Nanobody substitutions against a Planctomycetaceae DUF4303 domain-containing protein

Target, a DUF4303 domain-containing protein from a Planctomycetaceae bacterium: MTIDATLTELIYDSSVRAFRHWRTANPTERVFAFALSTLDDAIYVNANVNSEESHRRRLAERNLEPDSAYGRETKWGPWEWENEYTGQVHFAPVDERLKQMYEHCADGEFGRFRTTVFDSMLQALLKLRENSIVTNNGDPTGIVMFATIYDSFDAESLHRKSAELLNAPDIISELISVIGG

Starting nanobody (VHH): QVQLVESGGGLVQAGGSLRLSCAASGRTSRLFSMGWFRQAQGKEREFVATILRFRPFDYYTNSVKGRFTISRDDATNTVYLQMNSLKPEDTAIYYCAAVERRISLRNWKPERVDYWGQGTQVTVSS

Folding the sequences together gives this model.
Amino acid sequence: MTIDATLTELIYDSSVRAFRHWRTANPTERVFAFALSTLDDAIYVNANVNSEESHRRRLAERNLEPDSAYGRETKWGPWEWENEYTGQVHFAPVDERLKQMYEHCADGEFGRFRTTVFDSMLQALLKLRENSIVTNNGDPTGIVMFATIYDSFDAESLHRKSAELLNAPDIISELISVIGG
Amino acid sequence: QVQLVESGGGLVQAGGSLRLSCAASGRTSRLFSMGWFRQAQGKEREFVATILRFRPFDYYTNSVKGRFTISRDDATNTVYLQMNSLKPEDTAIYYCAAVERRISLRNWKPERVDYWGQGTQVTVSS
């Protein structure tokens, strides 16, 4: 396991700023999910927020029933969320670190670069959980946190690992059912 | 429901420069990345360059690295291709392309493109 402490700290700090930015813009919304996302080539990290209000708006916009297969995908797939890429302006320091890491990546070490980014995302999420950053009026209860990779064969593994690492078992059953299909 | 409009093509001497623009309009909020393909007479459409919507990450085909620079204006959903040190083999129709899917920039292929522009001719004379 290779963790980049600098990248981890940057992701954590950027996530704090991103969540607080979202909360300032949405003072009354009830957050129920917070996720970090990346691509298969790990070239960025983004924060994503889902709230009861924004999820309801997205379901209505797409004419979806909450309990349908597409309704559940909309609930737990950050690529479907109204607040995908939350506070992305705050991730400029993460972008710069990733660029430095990538530019120094030797031939054949791309897989190691990818796993370092994934592991740093998980460590940042764990720190966000431990410090109770993502809350409803200071209450972190019932908020699911996870990581995902868009367009990747590794997505299911990271999704499940992060969900199980970061959350009490009783709040992830619906998320896990979407992962397993 | 996205329209792509290219501009900036033309005729230029070898060694010269051109700057292409592509403005996206319509339901642009779902766009993930934008970029350029080109098609020379009698050849298949080939990838040139792409850039992520809200991140400073770009990717280029090998034959243009160091000569071409892709950039974007996020506020206007416009991408630019600065083409320097042009060679006759750069002569082609250049097509703007946009992708909604969250695919890696290294995996840009014509069959994964969601929207195409009509193309702009670039001709590089000897």

The site combines a nonpolar and aromatic patch (target L39, I43, Y44 and Y85) with acidic residues (target D41, E84, D95 and D151), most of them in loops. The binder starts with F32 of CDR1 and L52 and F57 of CDR2 on the patch, while its R55, R102 and R112 form salt bridges with target D95, E84 and D151, respectively. Numbering is sequential along each chain and follows no antibody scheme.

All structures and outcomes here are computed predictions, not laboratory measurements. Each candidate is built on the baseline, the best design so far, and compared with it.

1. R30Q/S104N ranks lower than the starting design. In the baseline, R30 of CDR1 lies near the like charge of target R62, and S104 of CDR3 rests against target D41 and hydrogen-bonds to its backbone. The candidate cannot be placed reliably on the target, so its contacts offer no explanation, and neither substitution can be singled out.

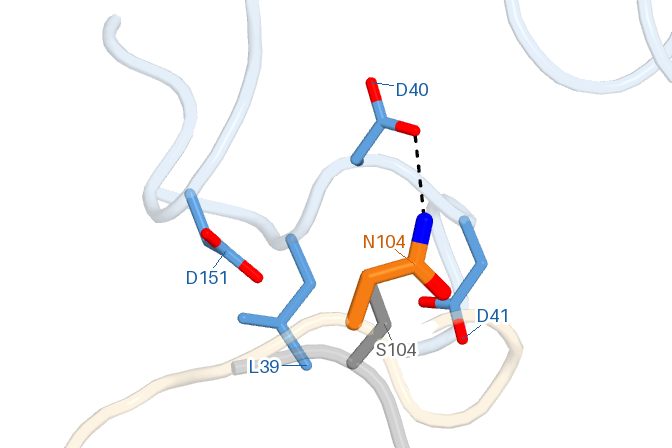
S104N is shown with the old side chain in gray, the new one in orange, and target L39, D40, D41 and D151 in blue. Here and below, any dashes link polar atoms that lie close in one sampled model; some don't hold up in repeat predictions, and the text doesn't count them.

2. With R30W/R102F, predicted binding is reduced. Binder R102 in CDR3 forms a salt bridge with target E84, hydrogen-bonds to Y85 and lies against Y150. Phenylalanine can supply neither polar interaction, a plausible cost, but the new pose is uncertain and R30W may also contribute.

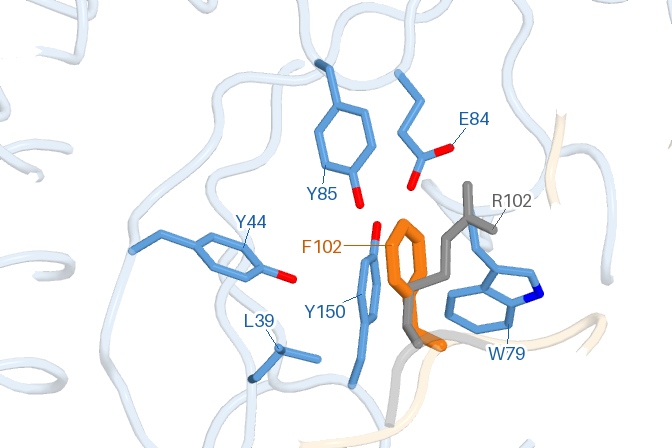
R102F is shown with target W79, E84, Y85 and Y150.

3. P56Y leaves predicted binding essentially unchanged. The CDR2 proline touches target D95, whereas the tyrosine finds no lasting partner. Neighboring binder R55 shifts its packing from target Y44 to D95, which may offset the loss. The baseline keeps proline.

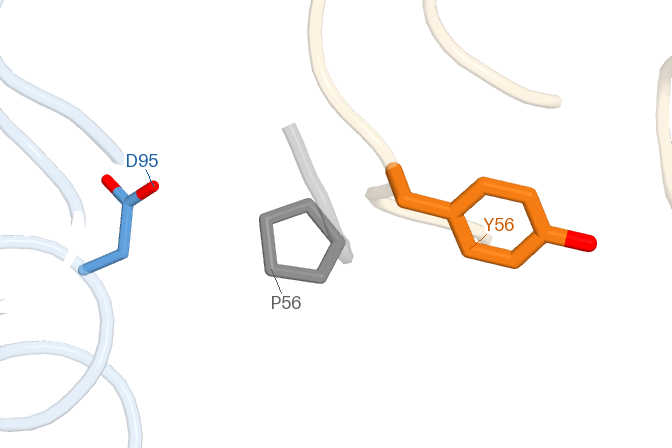
P56Y is shown beside target D95.

4. With F32H, the modelled interface improves. In CDR1, phenylalanine lies against target L39, Y44 and Y85, while histidine keeps the L39 contact and hydrogen-bonds to Y44. A smaller ring bearing nitrogen atoms seems to suit a spot where a leucine adjoins a tyrosine. H32 enters the baseline.

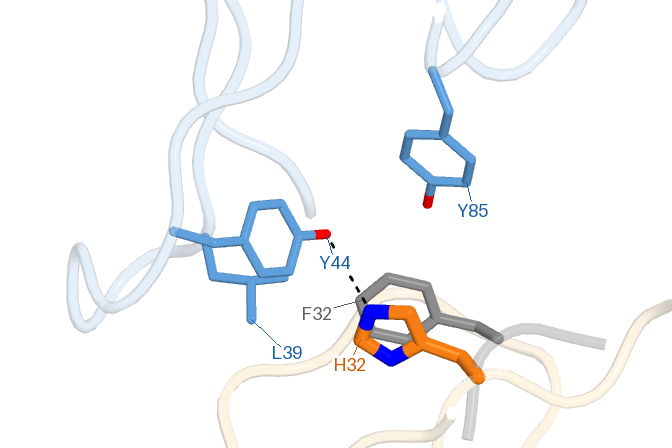
F32H is shown with target L39, Y44 and Y85.

5. F54I is superior by the score. The CDR2 phenylalanine only grazes target Q88, but isoleucine settles against Y44 and Y85. The compact, branched side chain probably fits these tyrosines well enough to outweigh two lost contacts, binder L52 with target I43 and binder P56 with target D95. I54 is carried forward.

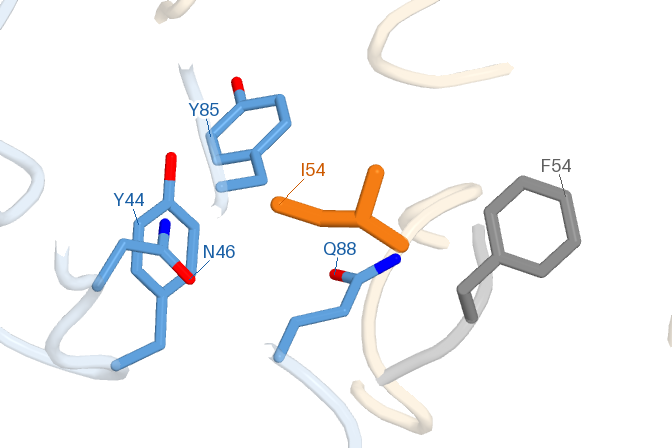
F54I is shown among target Y44, N46, Y85 and Q88.

6. R53I/D58E ranks higher, and both CDR2 substitutions join the baseline. Position 53 has no persistent target contact before or after. Binder D58 has none either, but glutamate, one methylene longer, reaches target K99 in a helix and forms a salt bridge. Binder L52 also regains target I43, while binder F57 and S104 pick up target Y102 and D40, respectively. The bridge is an appealing explanation, though this candidate does not separate the two substitutions.

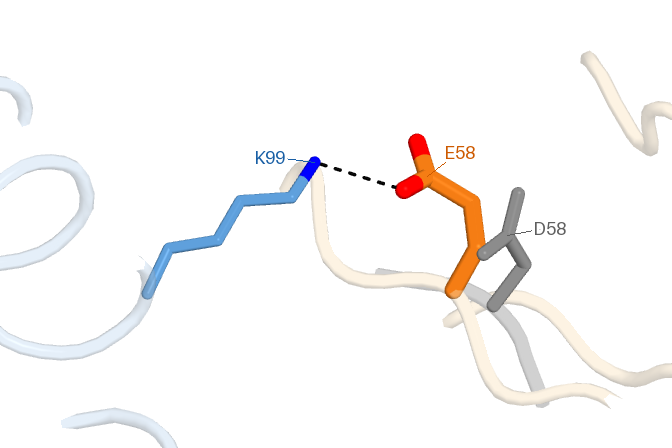
D58E is shown beside target K99.

7. With H32I, the modelled interface deteriorates sharply. Histidine's contact with target L39 and hydrogen bond to Y44 give way to a glancing touch on Y85. Isoleucine has neither a flat ring nor a polar group, so hydrophobicity alone appears insufficient here.

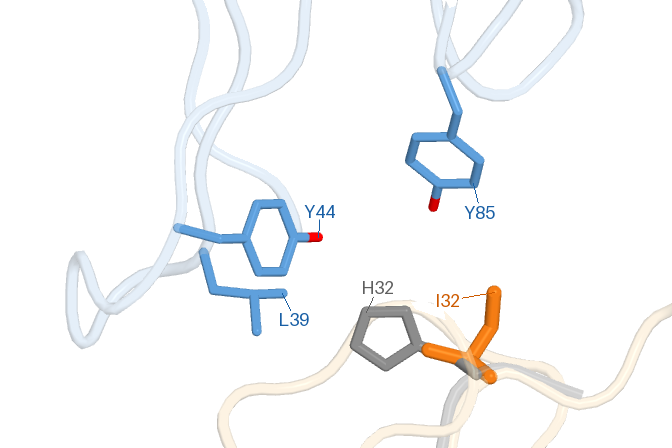
H32I is shown with target L39, Y44 and Y85.

8. I54E is inferior by the score. Packing against target Y44 and Y85 is replaced by a hydrogen bond from the residue's backbone to target Q88. Binder R55 also gains contact with Q88, and the backbone of binder P56 bonds to target K99. These additions apparently cannot make up for removing a nonpolar side chain from the tyrosines.

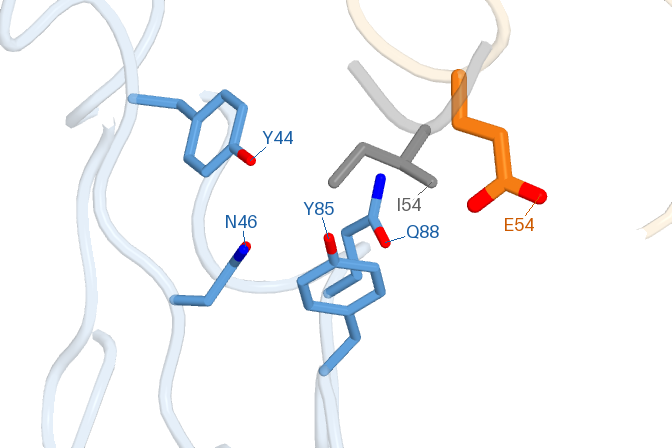
I54E is shown among target Y44, N46, Y85 and Q88.

9. R30K/R102K ranks about level with the baseline and is not adopted. Neither residue at position 30 engages the target steadily. Binder K102 keeps the salt bridge with target E84 and the contact with Y150, but leaves W79 and packs against Y85 instead of hydrogen-bonding to it. Binder I103 also loses target D151. That these losses are tolerated suggests that the positive charge matters most at position 102.

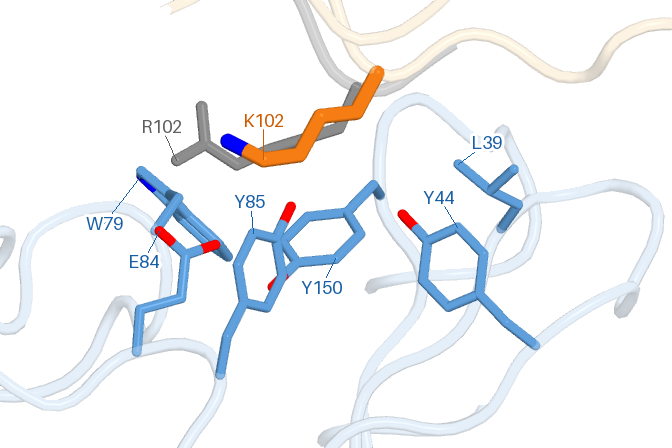
R102K is shown with target W79, E84, Y85 and Y150.

10. After R101E, predicted binding is about the same. A salt bridge between this CDR3 residue and target D151 becomes a close approach of two negative charges, which would normally be unfavorable. Binder S104 trades its packing on target D40 for hydrogen bonds to the backbone of D40 and D41. This may compensate, or the bridge may contribute little. R101 stays.

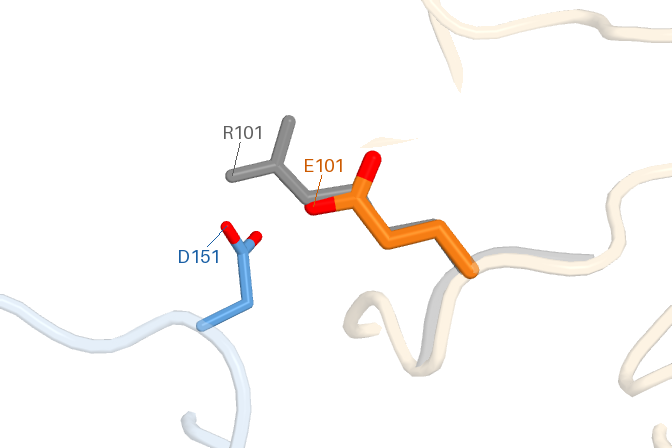
R101E is shown beside target D151.

11. S104N, now on its own, ranks far lower. Serine fits against target D40 and D41, whereas asparagine touches only D41. The backbone hydrogen bond from binder L105 to D41 disappears, and binder F57 and E58 both lose target K99. The larger side chain may crowd this acidic loop and shift the binder enough to disturb CDR2.

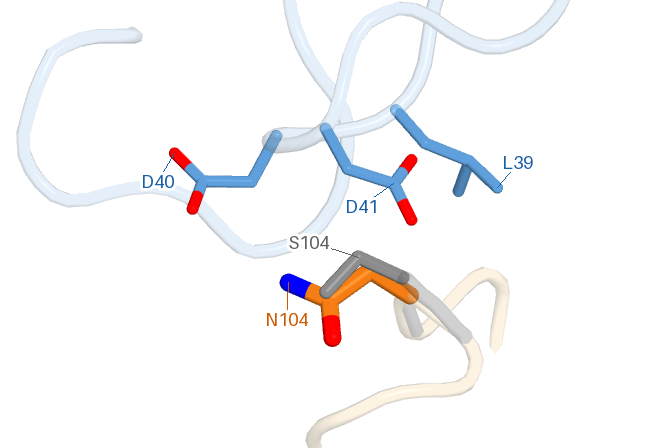
S104N is shown with target L39, D40 and D41.

12. R102L greatly reduces predicted binding. Leucine retains target Y150 but loses W79, the E84 salt bridge and the Y85 hydrogen bond. Binder H32 also parts from target L39 and Y44, and binder L52 from target I43, although the backbone of binder S104 gains a bond to target D151. Given the tolerance for lysine, the missing charge is the likely cause.

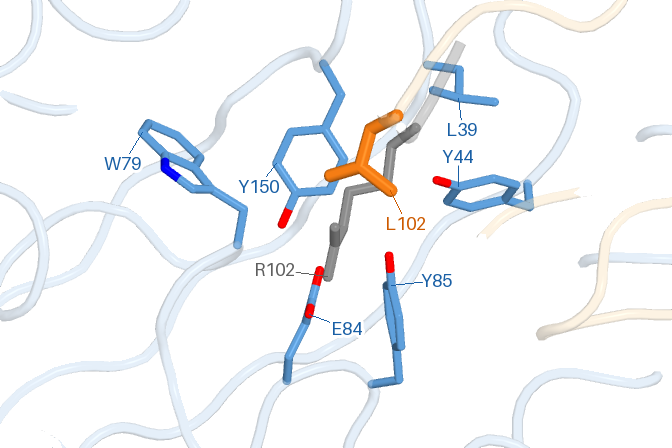
R102L is shown with target L39, Y44, W79, E84, Y85 and Y150.

13. H32Y is markedly inferior by the score. Tyrosine still touches target L39 and hydrogen-bonds to Y44, and it adds packing on Y44, so the local contacts do not explain the result. Elsewhere, binder L52, F57 and E58 lose target I43, Y102 and K99, respectively, while the backbones of binder I54 and S104 bond to target Q88 and D151. The larger ring may change how the nanobody sits.

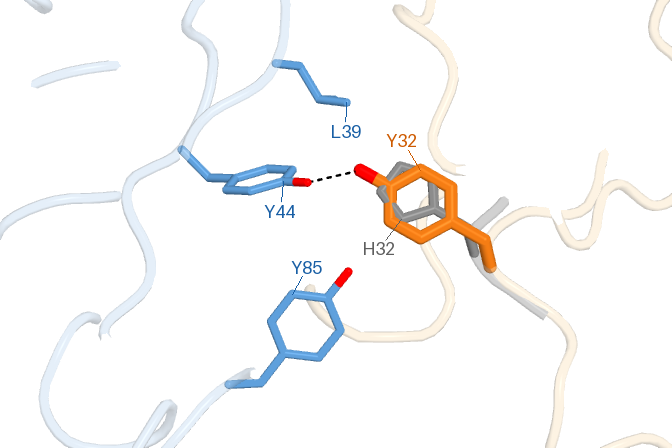
H32Y is shown with target L39, Y44 and Y85.

14. With H32N, predicted binding is much reduced. Asparagine only brushes target Y44 and Y85, without histidine's hydrogen bond or L39 contact. Binder L52 picks up L39, but binder E58 loses target K99 and binder S104 loses target D40. A small polar group seems unable to stand in for the histidine ring.

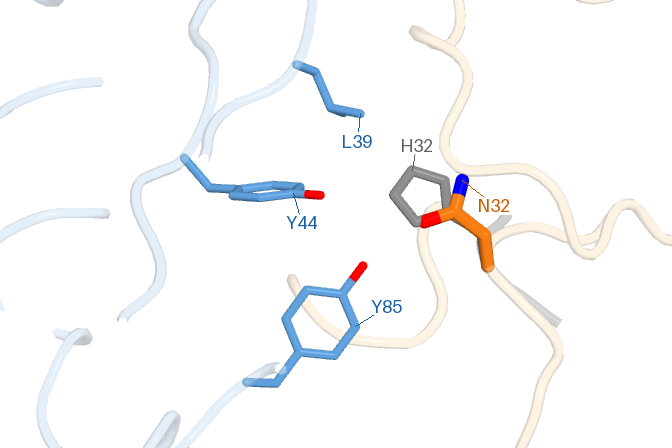
H32N is shown with target L39, Y44 and Y85.

15. R102G ranks far below the baseline. With no side chain, the position loses its bonds to target E84 and Y85 and makes only faint contact with L39, Y150 and D151. Binder S104 leaves target D41 and gains a backbone bond to D151, while binder R30 nears the like charge of target R58. The lost salt bridge is again a likely cause, perhaps compounded by a more flexible CDR3.

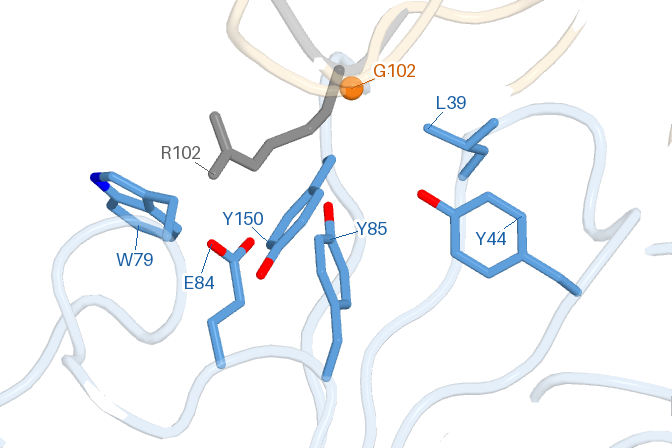
R102G is shown with target L39, W79, E84, Y85 and Y150.

16. The modelled interface deteriorates with E58D/R112G. The salt bridges from binder E58 to target K99 and from binder R112, in CDR3, to target D151 both vanish, and neither replacement holds a contact. Binder I103 also loses D151, while binder S104 swaps packing on target D40 for bonds to the backbone of D40 and D41. Either lost bridge, or both, could account for the decline.

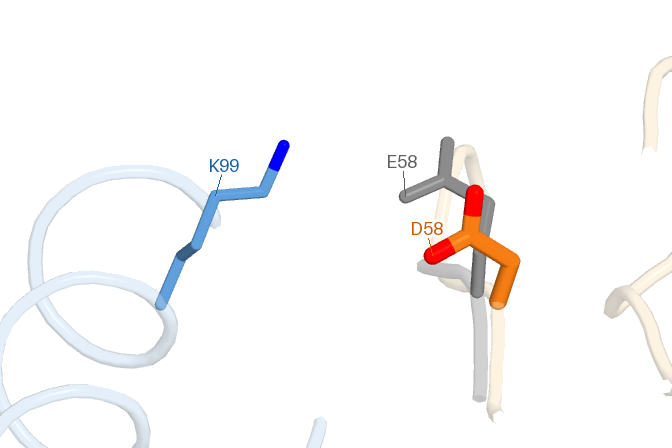
E58D is shown beside target K99.

17. R106L ranks lower. The CDR3 arginine hydrogen-bonds to target Y102 and lies against F110, both in helical parts of the site, whereas leucine just skims D41 and F110. Binder L52, F57 and E58 lose target I43, Y102 and K99, though F57 gains target D95 and binder S104 bonds to target D41. Leucine probably lacks the reach and polar tip that this position needs.

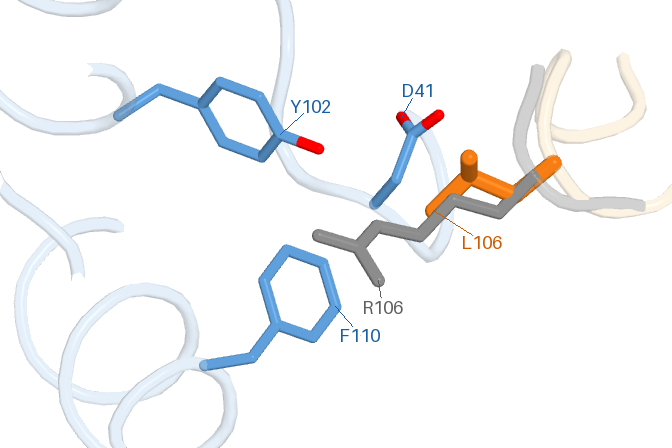
R106L is shown with target D41, Y102 and F110.

The best design is candidate 6, which carries F32H/R53I/F54I/D58E. It ranks far higher than the starting nanobody, and its interface is predicted with confidence.

Final sequence: QVQLVESGGGLVQAGGSLRLSCAASGRTSRLHSMGWFRQAQGKEREFVATILIIRPFEYYTNSVKGRFTISRDDATNTVYLQMNSLKPEDTAIYYCAAVERRISLRNWKPERVDYWGQGTQVTVSS

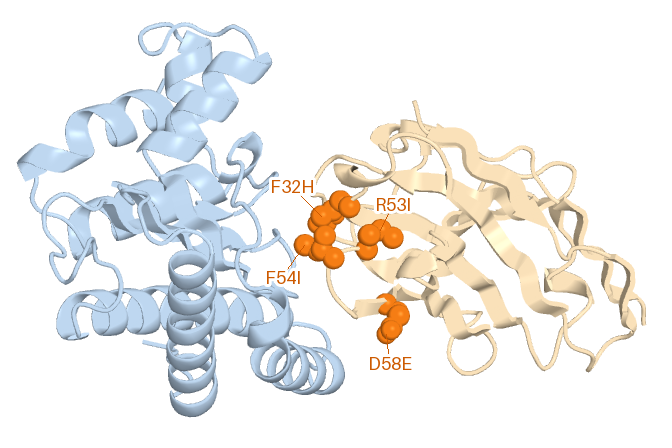
The final complex is shown with the target in pale blue, the binder in pale orange, and the side chains of F32H/R53I/F54I/D58E as orange spheres.

The predictions favor a binder that covers the target's nonpolar patch with closely fitting side chains and pairs with the charges around it. At binder position 32 they favor histidine, which combines packing on target L39 with a hydrogen bond to Y44. At position 54 they favor a compact hydrophobic residue against target Y44 and Y85. Binder L52, R55, F57 and L105 also line the interface, although no candidate replaces them.

Around the patch, the predictions favor arginine or lysine at binder position 102 for target E84, a small serine at 104 beside target D40 and D41, and arginine at 106 for target Y102 and F110. Binder E58 and R112, which pair with target K99 and D151, are worth keeping, though their separate contributions are unresolved. Binder positions 56 and 101 appear more tolerant, as does lysine at 30. The changes to avoid are larger rings or ringless side chains at 32, an acid at 54, loss of charge at 102, asparagine at 104 and leucine at 106.